# Lecture Notes: Mutating a Nanobody Interface, One Step at a Time

The target is a carrier domain-containing protein from Eubacteriales.

Target sequence, numbered sequentially: MEERIKNVILSVNDTIDLDDPDLNIAEDLDSMDIIALIAELEDEFDIEITMEEKNEENFENVDTLAQMIERLA

Starting nanobody, also numbered sequentially: QVQLVETGGGLVQAGGSLRLSCATSGFTIRNVDMGWYRQAPGKERELVASIESYGRTNYADSVKGRFTISRDNAKNTISLEMNSLKPDDTAVYYCNIVLQLSRTNDNWGQGTQVTVSS

Predicted complex (target, then binder):
């Protein structure tokens, strides 16, 4: 799961350093990248990400995205 | 690049109706939560209605039952039907994406003025 999430993030913005321990997806991507990321995650994992799930906690890093996706799948 | 163009505003008597339209370009609204905001002079911009990509709608208490938001994904537009208008609804109305976690959403249109006379 984590590798698939990383590949989606890089497809949206290939300048993101996924090895950075201070990675914060919500802060490091602009609004258009975040919109693209949401759409690509929904397609990749066949899930529906509702408005309530689009928050800073879920969109912090790869692990929090994975936890969100597992809950929605 | 991203553009948002609001139309349909004007001067209307209290109790009247208006229908606002928002033409979007530079992205598709299909997978995006969209909303109508308004800003009166000296006040902060506030979200008055939103529509999720999956169709669920939400309204501020001040407009609930009077305003109806809708989307047309094929035309890449959203609309706001405003009924039973009050002087307190006087503001510039803007459409935009609704994305709580993003602080960099600076793609605002010019807005459309709604003026409700008593």

Each effect was worked out by comparing how a structure prediction model judged the mutant and reference interfaces, so structures and outcomes alike are computed, not measured.

## 1. Y54N and I97R

The Y54N and I97R mutant behaved, in prediction, as a severely compromised binder, and the starting design stayed the reference. In that reference, binder Tyr54 in CDR2 hydrogen-bonded to target Glu42 and packed against Glu42 and Glu48, while Ile97 in CDR3 lay against target Ile35. The model found no reliable placement for the mutant, so its new contacts cannot be read. A likely factor was the charge that Arg97 brought to a greasy contact, though the two mutations were not separated.

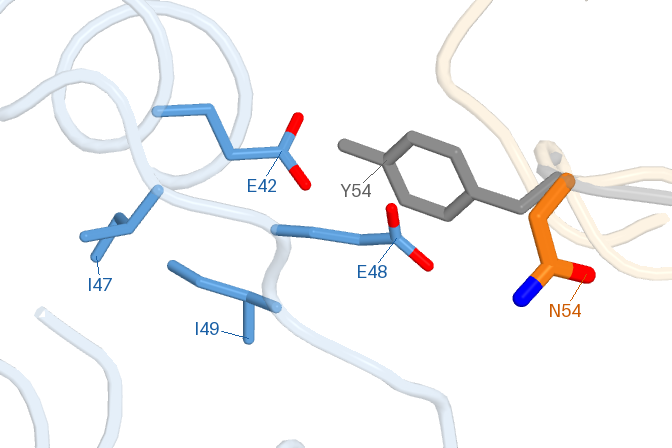
Close-up of Y54N laid onto the earlier design's pose, with the old side chain in gray, the new one in orange and target residues Glu42, Ile47, Glu48 and Ile49 in blue. Here and below, any dashes link polar atoms that lie close in one sampled model; some don't hold up in repeat predictions, and the text doesn't count them.

## 2. E52T and S102M

Here E52T and S102M were examined together. Binding to the target was predicted to be greatly diminished, and the reference did not change. Binder Glu52 in CDR2 had packed on target Met51, despite sitting near a like charge, target Glu52. Binder Ser102 in CDR3 had no lasting contact. The mutant could not be placed dependably. Removing a negative charge beside another might have been expected to help, so the contacts alone do not explain this result.

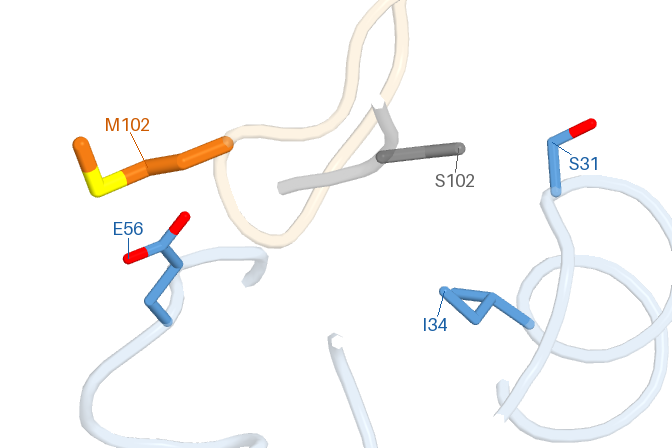
Close-up of S102M laid onto the earlier design's pose, with target residues Ser31, Ile34 and Glu56.

## 3. R56Y and L99I

Set against the reference, the R56Y and L99I mutant was predicted to be worse, so it was not carried forward. Binder Arg56 in CDR2 had formed a salt bridge with target Glu52; Tyr56 made no lasting contact. In CDR3, Leu99 had packed on target Ser31 and Ile34, whereas Ile99 kept only Ser31. The loss of a charge pair probably contributed, since tyrosine carries no positive charge to offer Glu52. The share owed to L99I is unknown.

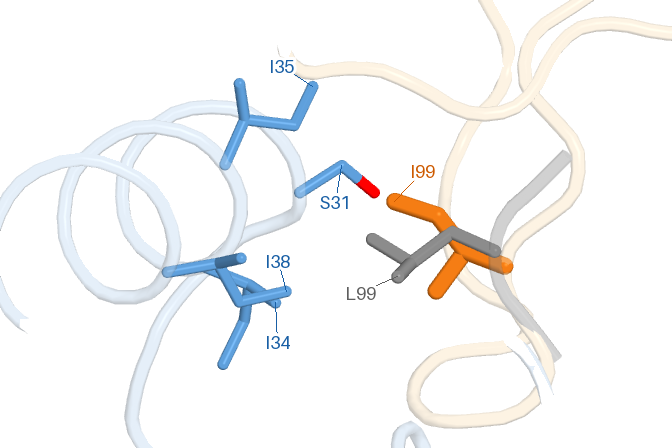
Close-up of L99I, with target residues Ser31, Ile34, Ile35 and Ile38.

## 4. I97N and R103F

The predicted interface of the I97N and R103F mutant was likely far worse than that of the reference, which was kept. Binder Ile97 had packed on target Ile35, and Arg103, also in CDR3, had only a marginal contact with target Glu27. No trustworthy arrangement emerged for the mutant. Asparagine is polar and a poor match for isoleucine, which may explain part of the loss. Phenylalanine also removed a positive charge near Glu27, so the blame cannot be assigned.

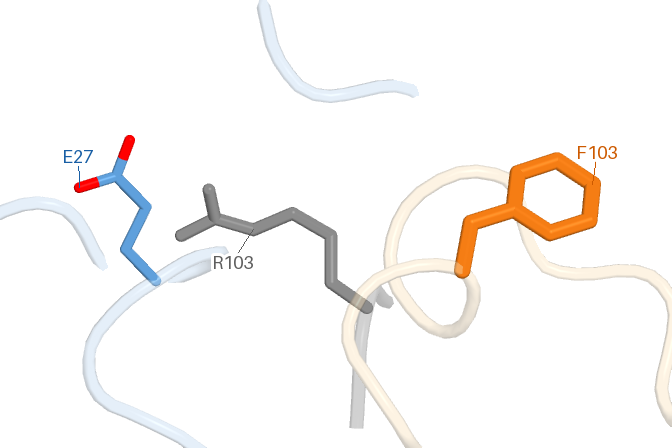
Close-up of R103F, with target residue Glu27.

## 5. D33Y and R56F

The D33Y and R56F mutant behaved as a severely compromised binder in the prediction, leaving the reference in place. Binder Asp33 in CDR1 had packed on target Met51 and formed a salt bridge with target Lys54. Binder Arg56 had paired with target Glu52. Both replacements were uncharged aromatics, and the model could not settle the mutant on the target. Losing two opposite-charge pairs at once is a plausible cause, but their separate costs were not tested.

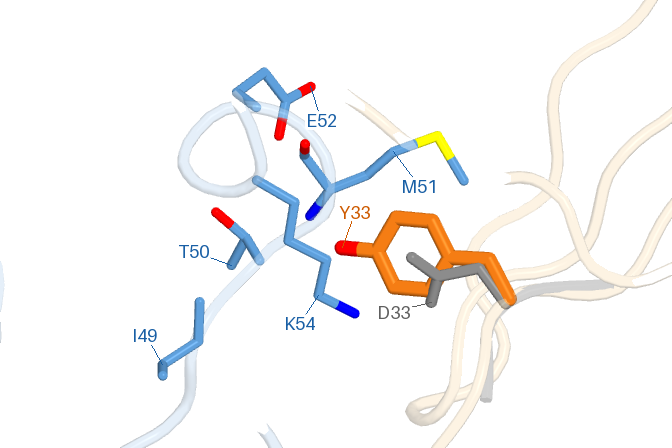
Close-up of D33Y laid onto the earlier design's pose, with target residues Ile49, Thr50, Met51, Glu52 and Lys54.

## 6. V32I and L99I

Here V32I and L99I were examined. Binding was predicted to be strongly diminished, and the reference again stood. Binder Val32 in CDR1 had packed on target Ile35, and Leu99 on target Ser31 and Ile34. All the side chains involved are hydrophobic, so polarity was not the issue. With no dependable pose to inspect, the contacts give no firm explanation. Isoleucine is larger than valine, and crowding at position 32 is one possibility.

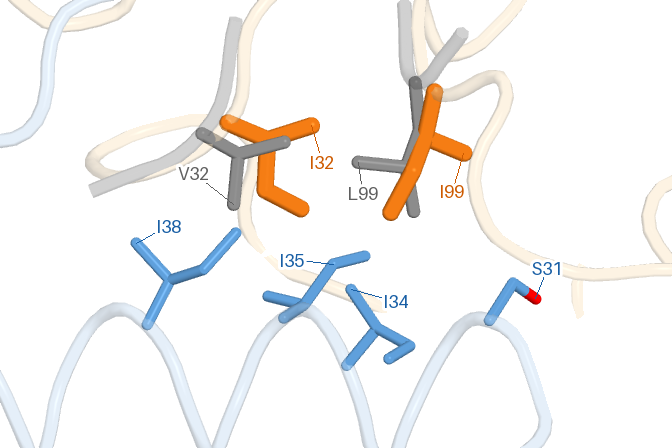
Close-up of L99I and V32I, with target residues Ser31, Ile34, Ile35 and Ile38.

## 7. E52Y and Y54A

Against the reference, the E52Y and Y54A mutant was predicted to be far worse, so the starting design remained in use. Binder Glu52 had packed on target Met51. Binder Tyr54 had packed on target Glu42 and Glu48 and hydrogen-bonded to Glu42. Alanine has no side-chain group able to replace that hydrogen bond, which probably hurt. The mutant had no reliable placement, and the simultaneous change at position 52 prevents a cleaner verdict.

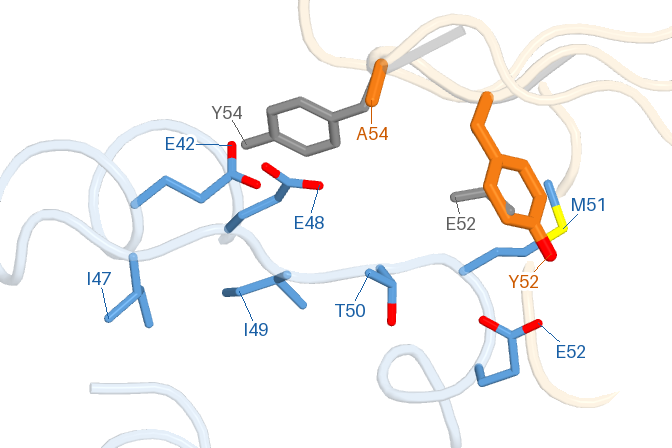
Close-up of E52Y and Y54A laid onto the earlier design's pose, with target residues Glu42, Ile47, Glu48, Ile49, Thr50, Met51 and Glu52.

## 8. Y54R and L101M

The predicted interface of the Y54R and L101M mutant was likely better than that of the reference, so this mutant became the new reference. Binder Arg54 formed a salt bridge with target Glu48 and packed on it, in place of tyrosine's contacts with Glu42 and Glu48. Met101 in CDR3 kept all of Leu101's partners: target Ala26, Ile34, Lys54, Asn55, Glu56 and Phe59. Binder Gln100 gained a backbone-to-backbone hydrogen bond with target Lys54 and packed on Asn55, while Asn31 and Leu99 each lost a contact. Positive charge facing acidic residues is a reasonable explanation, though L101M may have contributed.

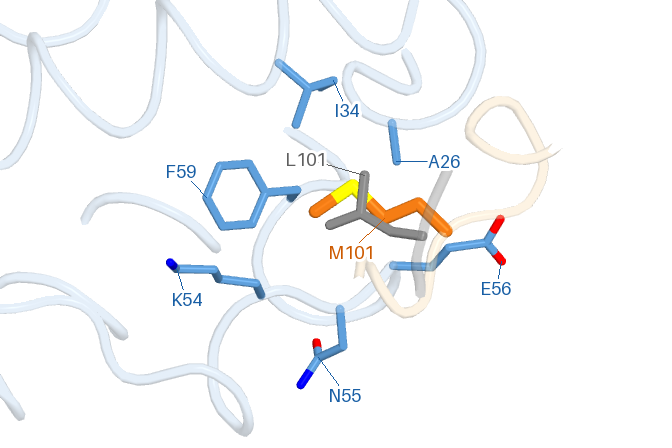
Close-up of L101M, with target residues Ala26, Ile34, Lys54, Asn55, Glu56 and Phe59.

## 9. S102G and R103K

The S102G and R103K mutant behaved as a compromised binder by prediction, and the reference was retained. There, binder Ser102 had hydrogen-bonded to target Glu56 through both its backbone and its side chain; Gly102 held no lasting contact. Arg103 had hydrogen-bonded to the backbone of target Glu27. Lys103 instead reached the backbones of Ala26 and Leu29. Glycine has no side chain to make Ser102's hydrogen bond, a likely cost, although binder Val98 also lost its packing on target Met51.

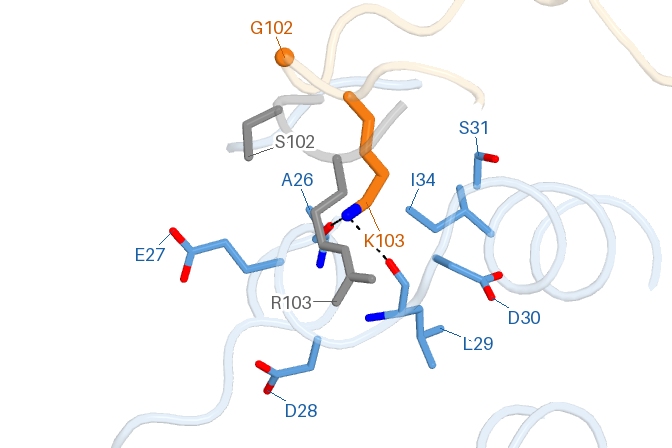
Close-up of R103K and S102G, with target residues Ala26, Glu27, Asp28, Leu29, Asp30, Ser31 and Ile34.

## 10. L99W and R103N

Here L99W and R103N were examined. Binding was predicted to be diminished, so neither mutation was carried forward. Trp99 actually touched more hydrophobic surface than Leu99, packing on target Ser31, Ile34, Ile35 and Ile38. Asn103, however, kept only packing on target Glu27, losing arginine's hydrogen bond to that residue's backbone. Binder Arg54 also lost its packing on target Glu48. The shorter, uncharged Asn103 may have cost more than the tryptophan returned, but the pair was not separated.

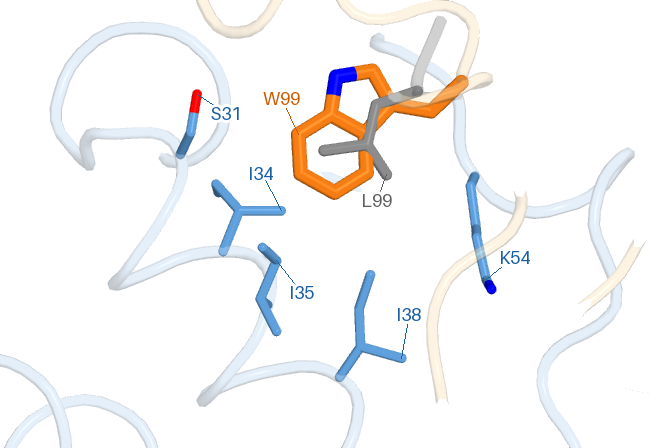
Close-up of L99W, with target residues Ser31, Ile34, Ile35, Ile38 and Lys54.

## 11. V32A and M101L

Measured against the reference, the V32A and M101L mutant was predicted to be about equivalent, and the reference was left as it was. Ala32 had only a slight contact with target Ile35, where Val32 had packed. Leu101 touched the same six target residues as Met101. Elsewhere, binder Asn31 and Leu99 gained packing, while Val2 and Gln100 lost contacts. Leucine and methionine are similar in size and both hydrophobic, so their interchange at 101 was probably mild.

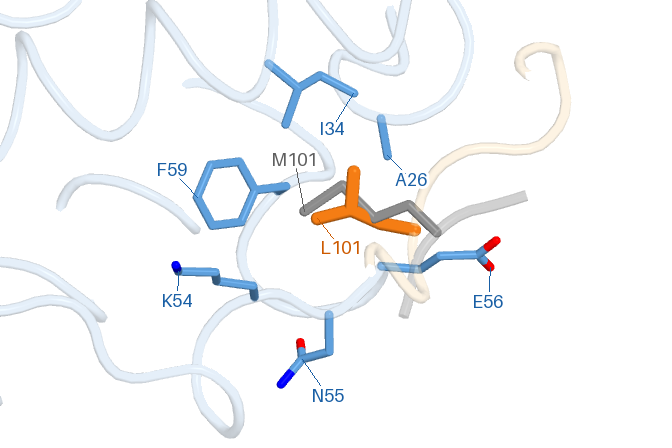
Close-up of M101L, with target residues Ala26, Ile34, Lys54, Asn55, Glu56 and Phe59.

## 12. M101H and R103Y

The predicted interface of the M101H and R103Y mutant was likely far worse than that of the reference, which therefore stayed. Binder Met101 had packed against target Ala26, Ile34, Lys54, Asn55, Glu56 and Phe59. Binder Arg103 had hydrogen-bonded to the backbone of target Glu27 and packed on Glu27, Leu29 and Asp30. No settled pose was available for the mutant. Histidine is more polar than methionine and tyrosine lacks arginine's positive charge; either change could have mattered.

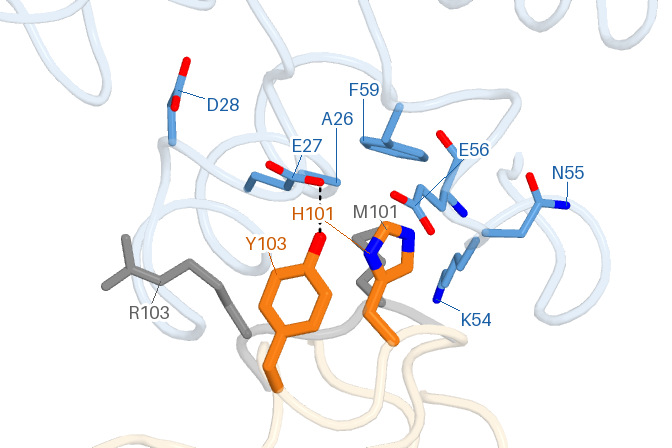
Close-up of M101H and R103Y, with target residues Ala26, Glu27, Asp28, Lys54, Asn55, Glu56 and Phe59.

## 13. V32A and S53I

The V32A and S53I mutant behaved as an improved binder in the prediction and became the new reference. Ala32 still packed on target Ile35. Ile53 in CDR2, replacing a serine without lasting contacts, only grazed target Lys54. Nearby, binder Glu52 gained a side-chain hydrogen bond to the backbone of target Met51, and Leu99 regained packing on Ser31. These gains may account for the result. V32A had been roughly neutral alongside M101L, which hints at a role for S53I without proving it.

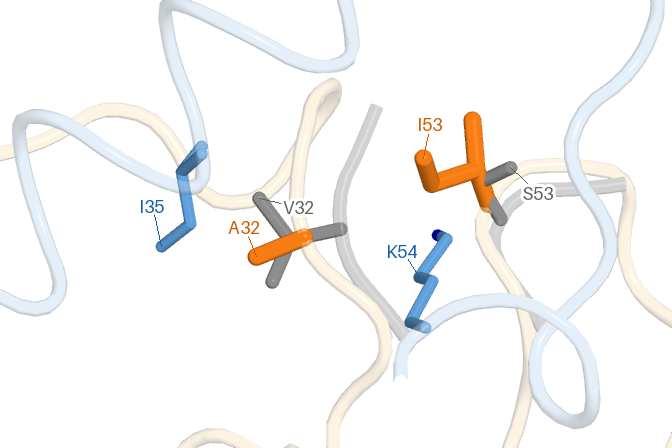
Close-up of V32A and S53I, with target residues Ile35 and Lys54.

## 14. R54Y and M101L

Here R54Y and M101L were examined, restoring the starting residue at both positions. Binding was predicted to be greatly diminished, and the reference was unchanged. Binder Arg54 had formed salt bridges with target Glu42 and Glu48; tyrosine cannot supply that charge. Met101 had packed on its usual six target residues. The mutant lacked a dependable placement. Because M101L was tolerated in trial 11, suspicion falls mainly on R54Y, although the background had changed slightly since then.

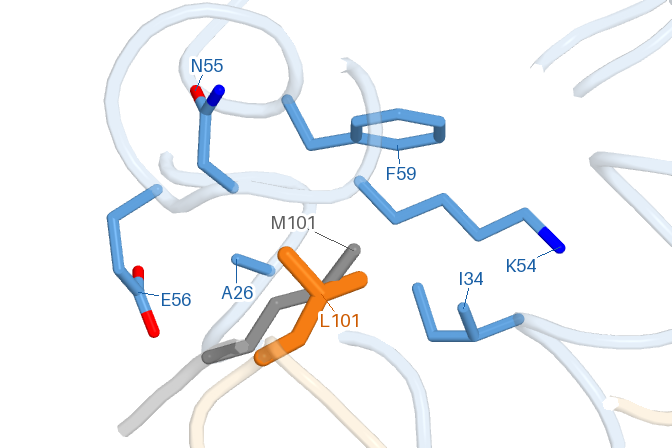
Close-up of M101L, with target residues Ala26, Ile34, Lys54, Asn55, Glu56 and Phe59.

## 15. E52V and M101V

Compared with the reference, the E52V and M101V mutant was predicted to be far worse and was set aside. Binder Glu52 had packed on target Met51 and hydrogen-bonded to its backbone, a bond valine's side chain cannot make. Val101 is also smaller than Met101, which had filled a site lined by target Ala26, Ile34, Lys54, Asn55, Glu56 and Phe59. Both losses are plausible causes. Without a reliable pose, neither could be ranked above the other.

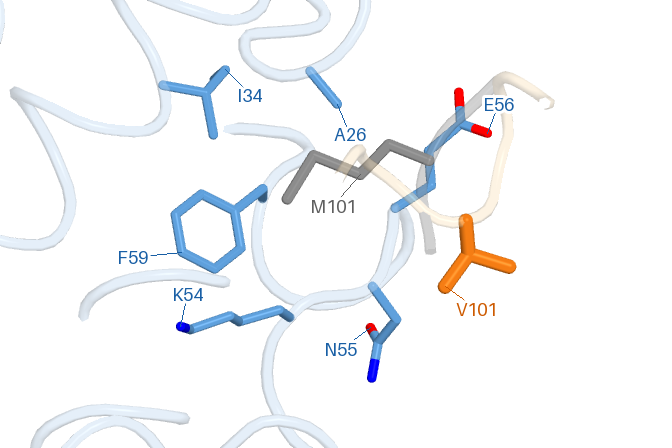
Close-up of M101V, with target residues Ala26, Ile34, Lys54, Asn55, Glu56 and Phe59.

## 16. I97L and S102G

The predicted interface of the I97L and S102G mutant was likely far worse than that of the reference, which was kept. Leu97 still packed on target Ile35, just as Ile97 had. Gly102, by contrast, lost both the backbone and side-chain hydrogen bonds to target Glu56. Binder Gln100 lost its contacts with target Lys54 and Asn55, and Arg103 its hydrogen bond to the backbone of Glu27. The wider CDR3 losses fit the result, and S102G is the likelier source, though not an isolated one.

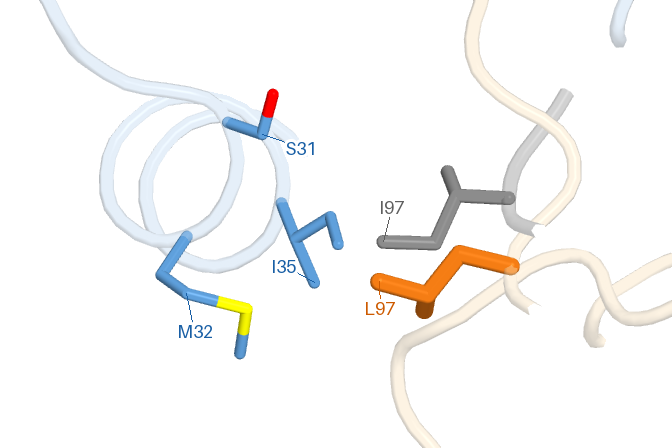
Close-up of I97L, with target residues Ser31, Met32 and Ile35.

## 17. R56S and N105L

The R56S and N105L mutant behaved, by prediction, as a compromised binder, so the reference stood. Ser56 made no lasting contact, whereas Arg56 had formed a salt bridge with target Glu52. In CDR3, Leu105 gained packing on target Met32, where Asn105 had barely met Ser31. Ala32 lost its packing on target Ile35. The new hydrophobic contact apparently did not repay what was lost, with the missing charge pair a reasonable suspect.

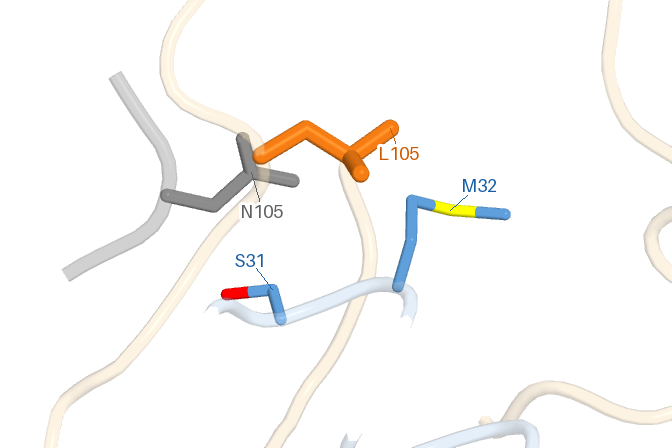
Close-up of N105L, with target residues Ser31 and Met32.

## 18. Q100S and R103K

Here Q100S and R103K were examined. Binding was predicted to be enhanced, and the mutant became the new reference. Ser100 gave up Gln100's backbone hydrogen bonds with target Lys54 and Glu56, keeping only a light touch on Lys54. Lys103 formed a salt bridge with target Glu27 and packed on it. Binder Thr104 gained packing on target Asp30 and a side-chain hydrogen bond to the backbone of Ser31, while Ser102 moved from Glu56 to packing on Ser31. The new charge pair probably helped, but the two mutations were not tested apart.

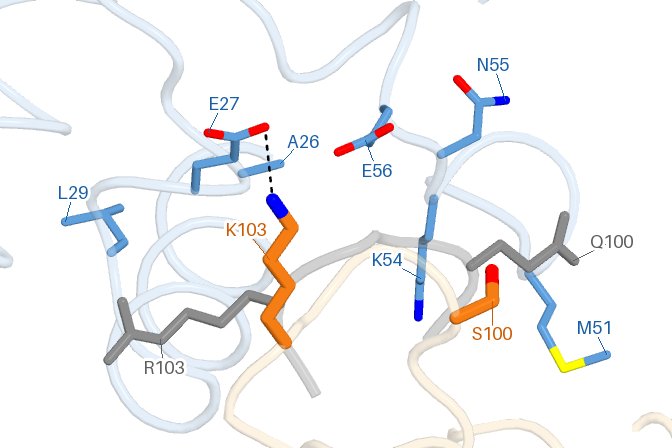
Close-up of R103K and Q100S, with target residues Ala26, Glu27, Leu29, Met51, Lys54, Asn55 and Glu56.

## 19. R30S and S102G

Against the reference, the R30S and S102G mutant was predicted to be far worse and was not adopted. Binder residue 30 in CDR1 had no lasting target contact before or after. Gly102 lost serine's packing on target Ser31. Further away, binder Val2 lost Met32, Ile97 lost Ile35, and Arg54 lost its salt bridge with Glu42. Glycine's missing side chain explains only the local loss; the contacts do not show why the damage spread so widely.

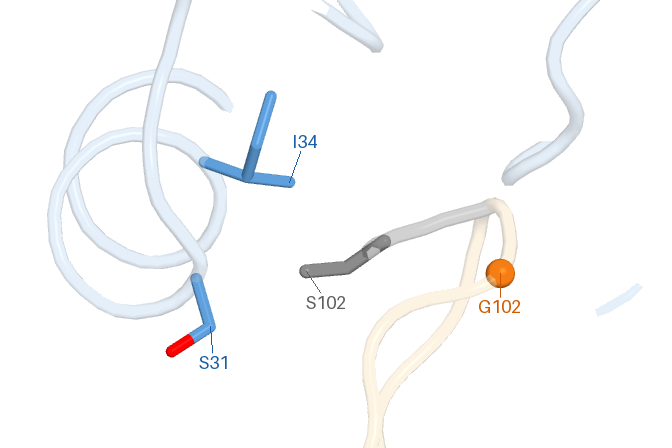
Close-up of S102G, with target residues Ser31 and Ile34.

## The final design

The overall best was the mutant from trial 18. It carried V32A, S53I, Y54R, Q100S, L101M and R103K, and was predicted to be far better than the starting design.

Final nanobody sequence: QVQLVETGGGLVQAGGSLRLSCATSGFTIRNADMGWYRQAPGKERELVASIEIRGRTNYADSVKGRFTISRDNAKNTISLEMNSLKPDDTAVYYCNIVLSMSKTNDNWGQGTQVTVSS

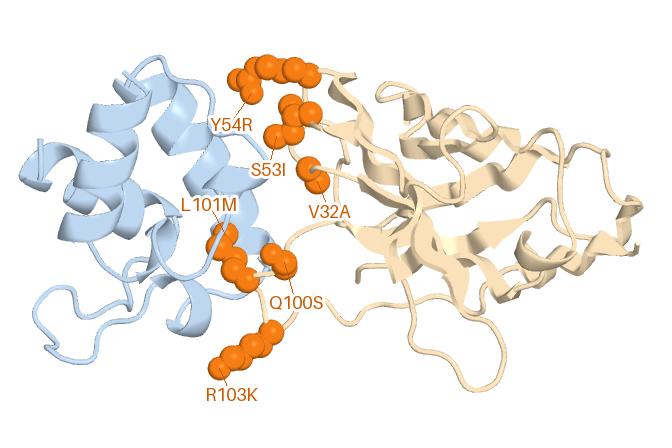
The whole final complex, with the target in pale blue, the binder in pale orange and the side chains that differ from the start shown as orange spheres.

## What this target wants from a binder

The predictions favor a hydrophobic core bordered by well-matched charges. In CDR3, Ile97 meets target Ile35 and Leu99 meets Ser31 and Ile34. Polar or charged replacements at 97 fared badly, always with a companion mutation; leucine kept the contact but was never tested alone. At 99, isoleucine and tryptophan appeared only in losing pairs, so leucine remains the safer choice.

Position 101 favors a flexible, medium-sized hydrophobic side chain. Methionine and leucine reached the same target residues, while histidine and valine came with large predicted losses, again in pairs.

Charge matters around this core. Arg54 suits target Glu42 and Glu48, and Asp33 suits Lys54. Lys103 suits Glu27 in the final design, although the same lysine sat in a losing pair with S102G. Aromatic residues and asparagine at 103 also fell in losing pairs. Keep Glu52: threonine, tyrosine and valine all accompanied large losses, despite the acidic neighbors. Arg56 is worth keeping too, since every replacement lost, yet its salt bridge is not among the final design's main contacts.

Avoid glycine at 102, which appeared in three losing pairs. Small Ala32 was accepted, whereas larger Ile32 was not, at least beside L99I. Ile53 and Ser100 came in with winning pairs, but their own contributions remain open.